An arginine stands out in this binding site, a positive charge among mostly nonpolar and uncharged neighbours. It belongs to a polyketide cyclase from Actinomycetes, and the sequence shown may be just one domain of that protein. Every structure and binding outcome described here comes from computation, not measurement.

Target: MTLASLQDRLDHLDLVARLGACLDEHRFDDLRALFTDDATVATPGGTADGVDAVVAQATRNHQGYAHLQHRLTDVLVELAGDTGAMRANLAARFATADLETVLELGAVYRLATRRTAGGWRLARLEIVPLWRVGAAPVPVVA

Starting minibinder: GIIYVEMSDPREIIELKAENEETIAELEREIAESGSGAERAELEEELRDYREALAGVIEAINPALF

Computed backbone of the complex, before any changes:
């Protein structure tokens, strides 16, 4: 393992930490520096295509919670030249300011990275949901 | 009409999304073949309900995941 490859691994861990912090701290415009221009975020509910759509989706989904914690753990990093891949466990807890809503989410994040002129960036995030506790009930046509 | 159901397992919500999408496609075909009047209006009301529910189902899959 070289000093350069060690730095690349640390940069990948930093991307994951910064992703969580941007979301938790309502710094949604700062996400642009973490993603490639053509990045995608895919969930079973749909795909955000391009960094503008990524930022818009993150803003919509998080701005209504006063308190957020994305706990991203068990991060595995694989590097191949100018690309990389990661997986992490998400255990998230979000709450409204009045604490009337407390949402707990579990998921697996699968991430792809590319080296850019500005450093390593996320090119793709795929999310595999595992649980949602305390979430609003789901509308069903009866 | 629309009722609200607790679902802690995202796989149930993903299945509901697919079922709603299939029903919407069926309703769209029926409306395309319908005449005017009360029968068409009832189909269009049902379609509005499914579209509204589908939007909420998608939000239930996506929130806070990203």
């Amino acid at each position: 393992m070289t000093l350069a490859s060690l730095q690349d691994r640390l940069d990948h861990l930093d991307l994951v930490a910064r992703l969580g912090a941007c979301l938790d701290e309502h710094r949604f415009d700062d996400l642009r520096a973490l993603f490639t221009d053509d990045a995608t975020v895919a969930t079973p509910g749909g795909t955000a295509d391009g960094v503008d759509a990524v930022v818009a989706q993150a803003t919509r989904n998080h701005q209504g919670y006063a308190h957020l914690q994305h706990r991203l753990t068990d991060v595995l990093v694989e590097l191949a030249g100018d690309t990389g891949a990661m997986r992490a466990n998400l255990a998230a807890r979000f709450a409204t300011a009045d604490l009337e809503t407390v949402l707990e989410l579990g998921a697996v994040y699968r991430l792809a990275t590319r080296r850019t002129a500005g450093g390593w960036r996320l090119a793709r995030l795929e999310i595999v949901p595992l649980w949602r506790v305390g979430a609003a009930p789901v509308p069903v046509v009866a | 009409g629309i009722i609200y159901v607790e679902m802690s397992d995202p796989r149930e919500i993903i299945e509901l999304k697919a079922e709603n999408e299939e029903t919407i496609a069926e309703l769209e075909r029926e409306i395309a073949e319908s005449g005017s009047g009360a029968e068409r209006a009832e189909l269009e009301e049902e379609l509005r309900d499914y579209r509204e529910a589908l939007a909420g189902v998608i939000e239930a899959i996506n929130p806070a995941l990203f």

The arginine is the target's Arg132. The 66-residue binder has an N-terminal strand that pairs with the target's C-terminal strand, two helices, and a tail that enters a hydrophobic pocket. All substitutions are in the binder, and each round is compared with the running best, initially the starting design.

## Round 1

Problem: What do the helix substitutions Ile14Val, Ala53Leu and Asn62Gln do?

Solution: Computed binding goes down, so the starting design stays. Binder Asn62 hydrogen-bonds to target Thr43, whereas the longer glutamine finds no steady partner. That loss may outweigh the new contact between binder Leu53 and target Val140.

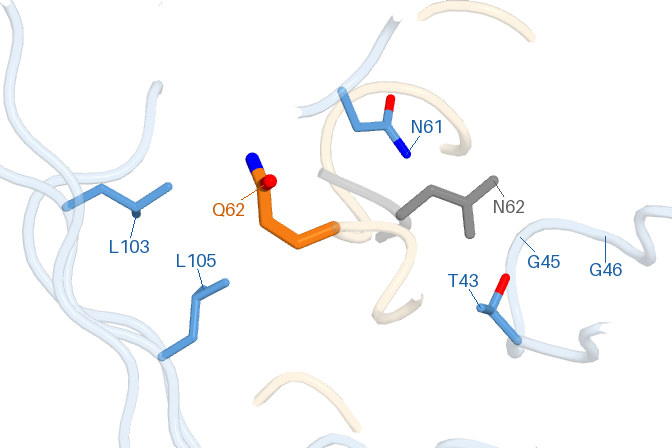
Asn62Gln near target Thr43, Gly45 and Asn61, with the old side chain gray, the new one orange and target residues blue. These views use one predicted model apiece and draw its polar contacts as dashes; a bond that most other predictions lack is treated as absent in the text.

## Round 2

Problem: How does the binder fare with Tyr4Lys and Val5Ala in the strand, plus Ile14Phe?

Solution: They are predicted to weaken binding greatly, and no reliable binding arrangement emerges. Binder Tyr4 and Val5 had covered target Pro137, Pro139 and Val140. A charged lysine and a small alanine probably suit this nonpolar surface less well.

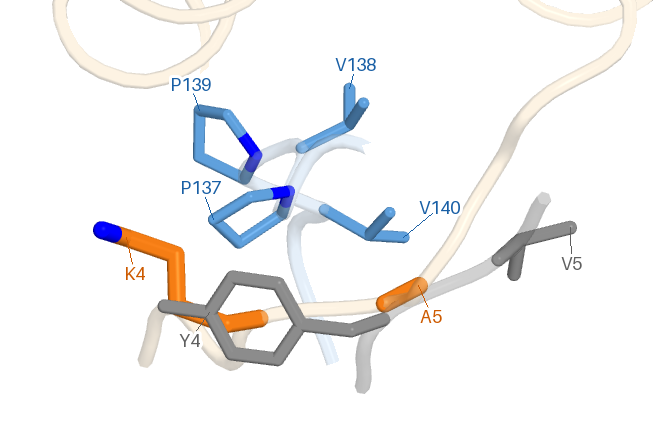
Tyr4Lys and Val5Ala beside target residues Pro137 to Val140.

## Round 3

Problem: What follows from Met7Phe in the strand, Tyr50Pro in the second helix and Pro63Asp in the tail?

Solution: The trio is expected to enhance affinity and becomes the running best. Binder Phe7 reaches target Val140 as well as Val138, and binder Asp63 hydrogen-bonds to target Tyr65, which proline's side chain cannot do. These gains may offset binder Pro50 only grazing target Val141, where tyrosine had rested.

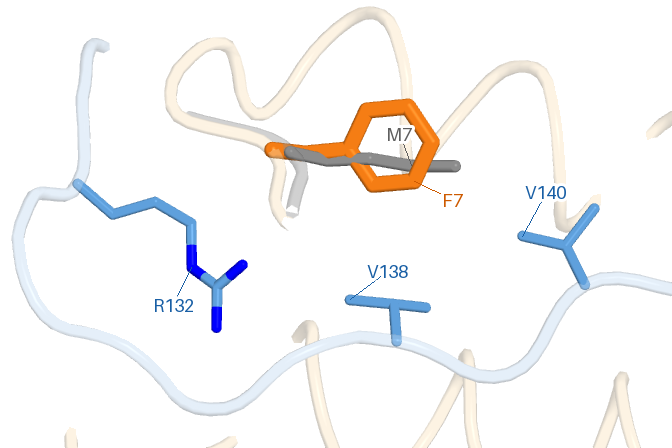
Met7Phe with target Arg132, Val138 and Val140.

## Round 4

Problem: Where do Ile2Thr, Ile14Tyr and Ala60Gly take the design?

Solution: Computed binding drops sharply, and the binder's placement becomes uncertain. The original side chains met nonpolar target residues: position 2 at Pro139 and Val141, position 14 at Pro44, and position 60 at Val138. Adding hydroxyls and removing a methyl plausibly spoils those fits.

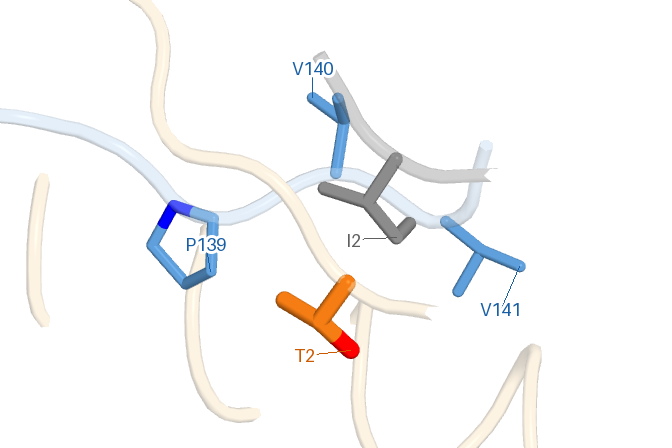
Ile2Thr beside target Pro139, Val140 and Val141.

## Round 5

Problem: What is the effect of Val5Lys, Ser8Tyr and Asn62Ser?

Solution: The set is expected to reduce affinity. Binder positions 5 and 8 keep their target contacts, but serine at 62 loses the hydrogen bond to target Thr43. With both a longer and a shorter side chain missing that bond, asparagine seems to have the appropriate reach.

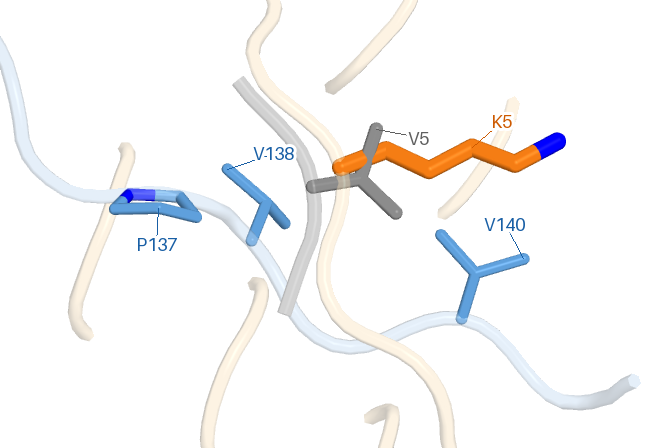
Val5Lys near target Pro137, Val138 and Val140.

## Round 6

Problem: How do Ile3Leu, Ser8Tyr and Ile61Tyr change the prediction?

Solution: Computed binding falls steeply. Binder Leu3 keeps isoleucine's contacts, and the tyrosines at 8 and 61 add target Val133 and Pro129 respectively, while binder Ala60 leaves target Val138. These shifts do not readily explain so large a fall.

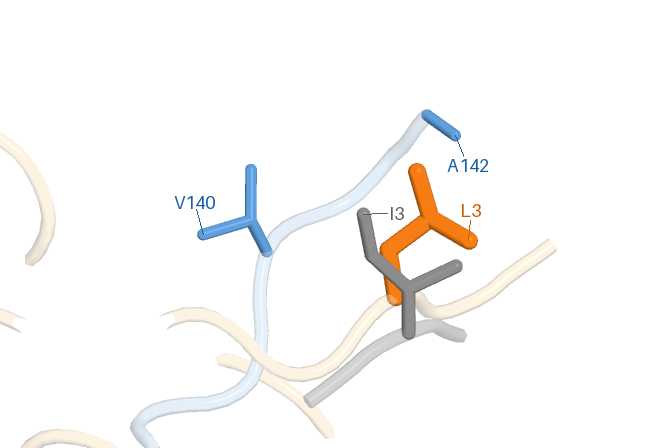
Ile3Leu with target Val140 and Ala142.

## Round 7

Problem: What happens with Glu6Leu in the strand, Asp9Tyr in the following loop and Ile14Asp in the first helix?

Solution: A large reduction in affinity is expected, with no dependable model of the complex. Binder Glu6 had touched target Pro137, and binder Asp9 only brushed target Leu130. Putting a charge where binder Ile14 met target Pro44 is a plausible cause, though not an isolated one.

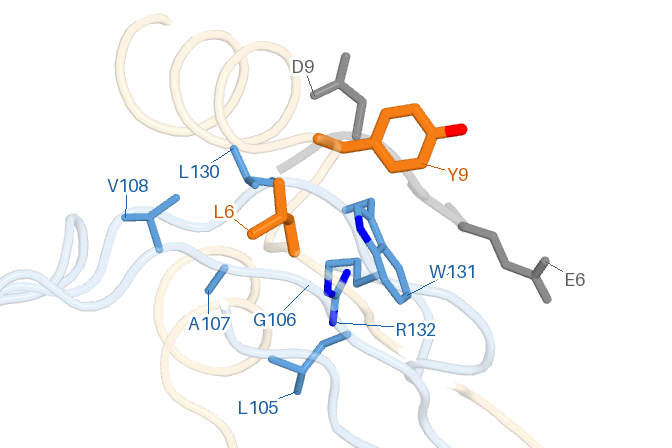
Glu6Leu and Asp9Tyr, laid onto the earlier design's pose, near target Leu130, Trp131 and Arg132.

## Round 8

Problem: What comes of Glu6Lys, Asp9Glu and, at the tail's tip, Phe66His?

Solution: These are predicted to weaken binding severely, leaving the binding mode unresolved. Binder Phe66 had filled a pocket lined by target residues including Leu23, Val41, Leu125 and Ile127. Histidine is aromatic too, but its polar nitrogens are probably costly to bury there.

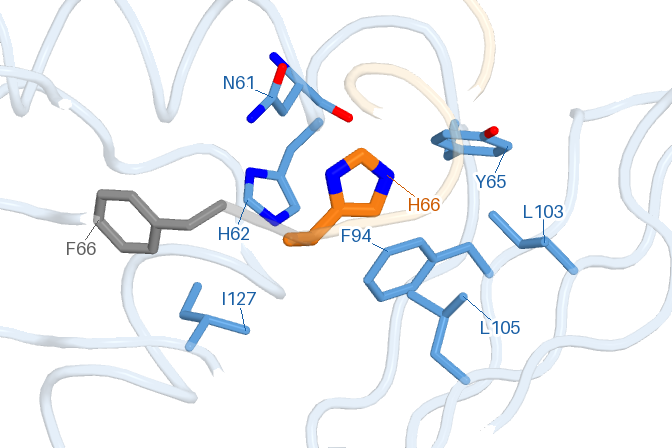
Phe66His near target His62, Tyr65, Phe94 and Ile127.

## Round 9

Problem: How do Phe7Val, Pro10Lys and Pro50Leu play out?

Solution: Computed binding goes down a long way. Binder Pro10 lay against target Pro129 through Arg132; lysine keeps only Pro129 and brings its positive charge close to Arg132, probably repelling it. Binder positions 7 and 8 also lose their hydrogen bonds to that arginine. Binder Leu50 gains target Val141, apparently too little to compensate.

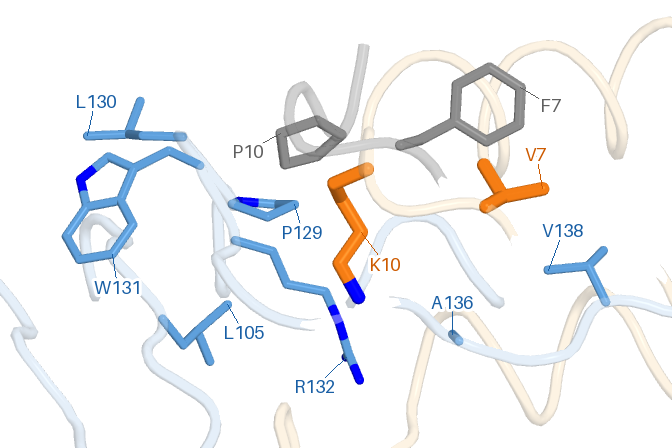
Pro10Lys and Phe7Val near target Pro129, Trp131, Arg132 and Val138.

## Round 10

Problem: What results from Phe7Met, Asp63Glu and Phe66Leu?

Solution: They are predicted to strengthen binding, and this becomes the running best. Binder Glu63 trades the hydrogen bond with target Tyr65 for a salt bridge to Arg132 and a hydrogen bond to the Ala136 backbone. Binder Met7 gives up target Val140, and Leu66 touches less of the pocket but keeps its occupant hydrophobic. The charge pairing is a likely contributor.

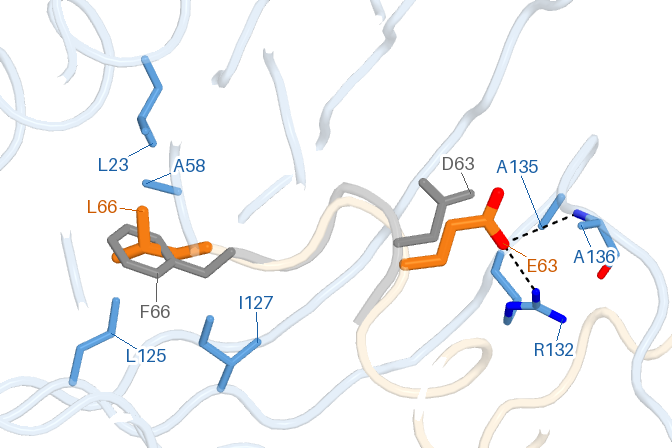
Phe66Leu and Asp63Glu with target Leu23, Leu125, Arg132 and Ala136.

## Round 11

Problem: What do Tyr4Val, Val5Lys and Ser8Asn bring to the strand and its adjoining loop?

Solution: Computed binding declines. Binder Val4 still touches target Pro137 but no longer spans to Pro139, while Lys5 retains valine's contacts. Binder Asn8 meets target Ala135 instead of hydrogen-bonding to Arg132. Thinner coverage of the prolines may be part of the cost.

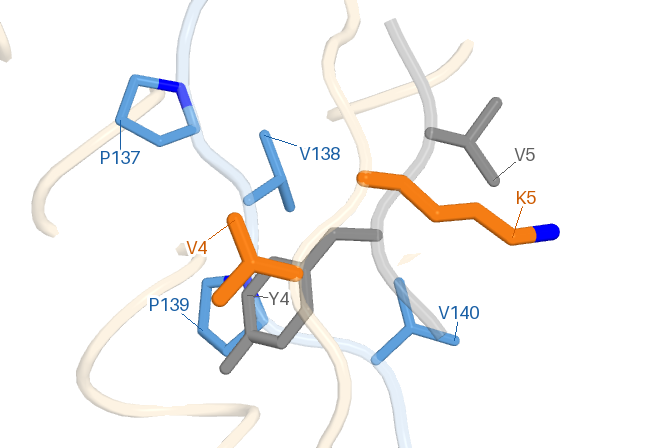
Val5Lys and Tyr4Val along target residues Pro137 to Val140.

## Round 12

Problem: How does the design respond to Ala60Val, Glu63Asp and Leu66Phe?

Solution: The combination is expected to enhance affinity and takes over as the running best. Binder Asp63 now both hydrogen-bonds to target Tyr65 and forms a salt bridge with Arg132, although positions 7 and 8 lose their hydrogen bonds to the arginine. Binder Phe66 regains target Val54 and Ile127, and Val60 offers a larger nonpolar group to target Val138. Any of these could contribute.

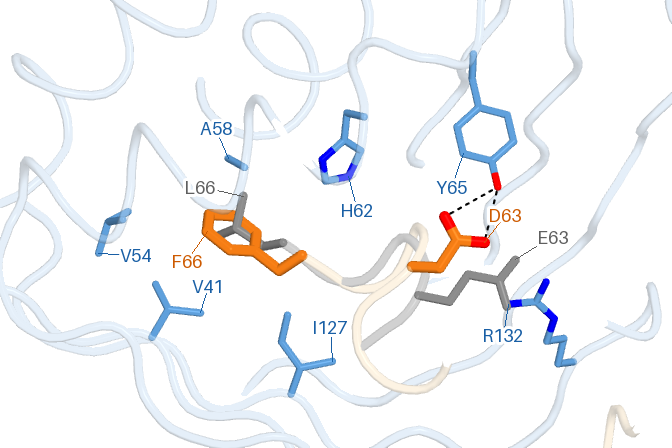
Leu66Phe and Glu63Asp with target Val54, Tyr65, Ile127 and Arg132.

## Round 13

Problem: What is the outcome of Ile3Leu, Glu6Asp and Phe66Asn?

Solution: Predicted binding is far weaker, and the binder cannot be placed with confidence. The strand substitutions are chemically mild, but asparagine puts a small polar amide where phenylalanine filled the target's hydrophobic pocket. As with histidine, polarity is the natural suspect.

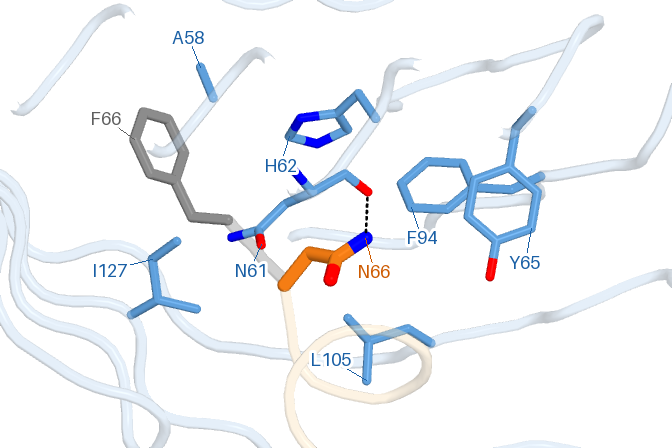
Phe66Asn near target Ala58, His62, Phe94 and Ile127.

## Round 14

Problem: What do Ser36Asp, Val60Ala and Ala64Gly add up to?

Solution: They are expected to reduce affinity. Binder position 36 has no lasting target contact either way. Binder Ala60 only skims target Val138, and Gly64 lacks the methyl that nestled against target Tyr65, Phe94 and Leu103. Small nonpolar contacts appear to matter here.

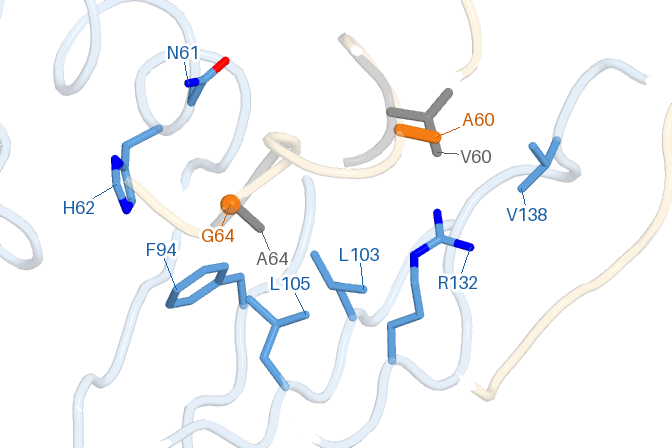
Ala64Gly and Val60Ala near target Phe94, Leu103 and Val138.

## Round 15

Problem: Where do Ile3Thr, Ala53Met and Phe66Met leave the binder?

Solution: Computed binding goes down markedly, which the contacts do not clearly explain. Binder Met66 still lines the pocket, Thr3 keeps its strand pairing, and Met53 reaches target Val140 and Val141. Binder Ile2 and Asp49 lose Val141, however, so the larger residue at 53 may displace them.

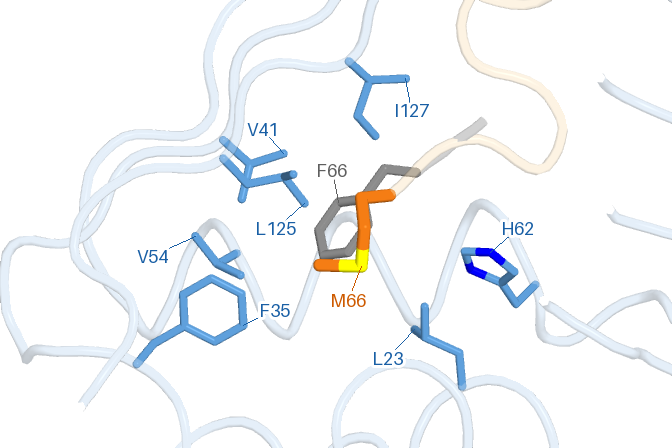
Phe66Met among target Leu23, Phe35, Val41, Leu125 and Ile127.

## Round 16

Problem: What follows Tyr4Gln, Ile14Tyr and Asn62Tyr?

Solution: They are predicted to weaken binding substantially. Binder Tyr62 leans on target Thr43 and Gly45 without asparagine's hydrogen bond, Gln4 loses target Pro137, and Tyr14 leaves target Pro44. The salt bridge from binder Asp63 to target Arg132 also disappears, suggesting that the added bulk shifts the tail.

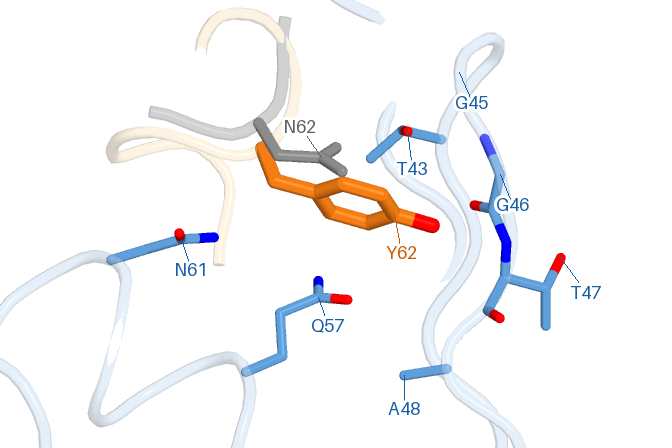
Asn62Tyr near target Thr43, Gly45 and Asn61.

## Round 17

Problem: How do Ile2Trp and Tyr4Met in the strand, with Gly56Lys in the second helix, affect the design?

Solution: A large loss of affinity is expected. Binder Trp2 and Met4 keep their predecessors' partners, with Met4 adding target Val138 and Lys56 meeting target Pro139. Binder Ile3 and Asp49 lose target Ala142 and Val141 respectively, but the contacts leave the size of the drop unexplained.

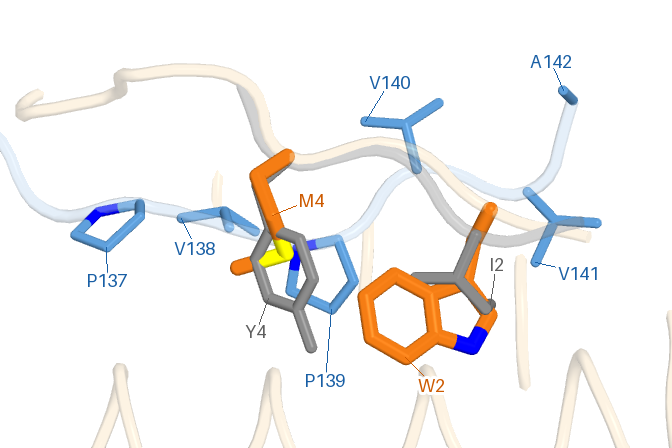
Tyr4Met and Ile2Trp along target residues Pro137 to Ala142.

## What the target wants

The overall best is the round 12 design, which differs from the start by Tyr50Pro, Ala60Val and Pro63Asp. Its modelled interface is confident, and its predicted binding is far stronger than the starting design's.

Final minibinder: GIIYVEMSDPREIIELKAENEETIAELEREIAESGSGAERAELEEELRDPREALAGVIEVINDALF

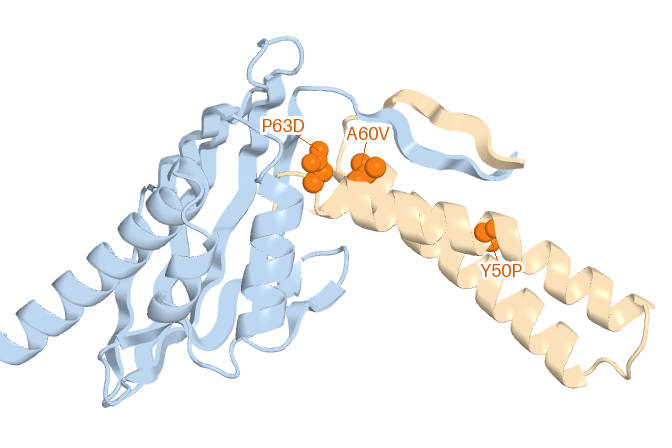
The final complex, with the target pale blue, the binder pale orange and side chains that differ from the start as orange spheres.

Substitutions always came in groups, so preferences at single positions are inferences. The predictions favor a binder strand whose backbone pairs with target Ala136 to Ala142, with Ile2, Ile3, Tyr4, Val5 and Met7 covering that stretch's prolines, valines and terminal alanine. From the binder's helices, they favor Pro10 beside target Trp131, Ile14 and Ile61 against target Pro44, and Val60 against target Val138.

Near the binder's C-terminus, the predictions favor Asn62 for its hydrogen bond to target Thr43, an acidic residue at 63 to pair with target Arg132, and alanine at 64. The target's pocket suits a hydrophobic residue at 66: phenylalanine or leucine appears in every improved design, although the methionine variant fared poorly. The predictions argue against polar groups in that pocket, positive charge near target Arg132, glycine at the small nonpolar contacts, and bulk added merely to touch more of the target.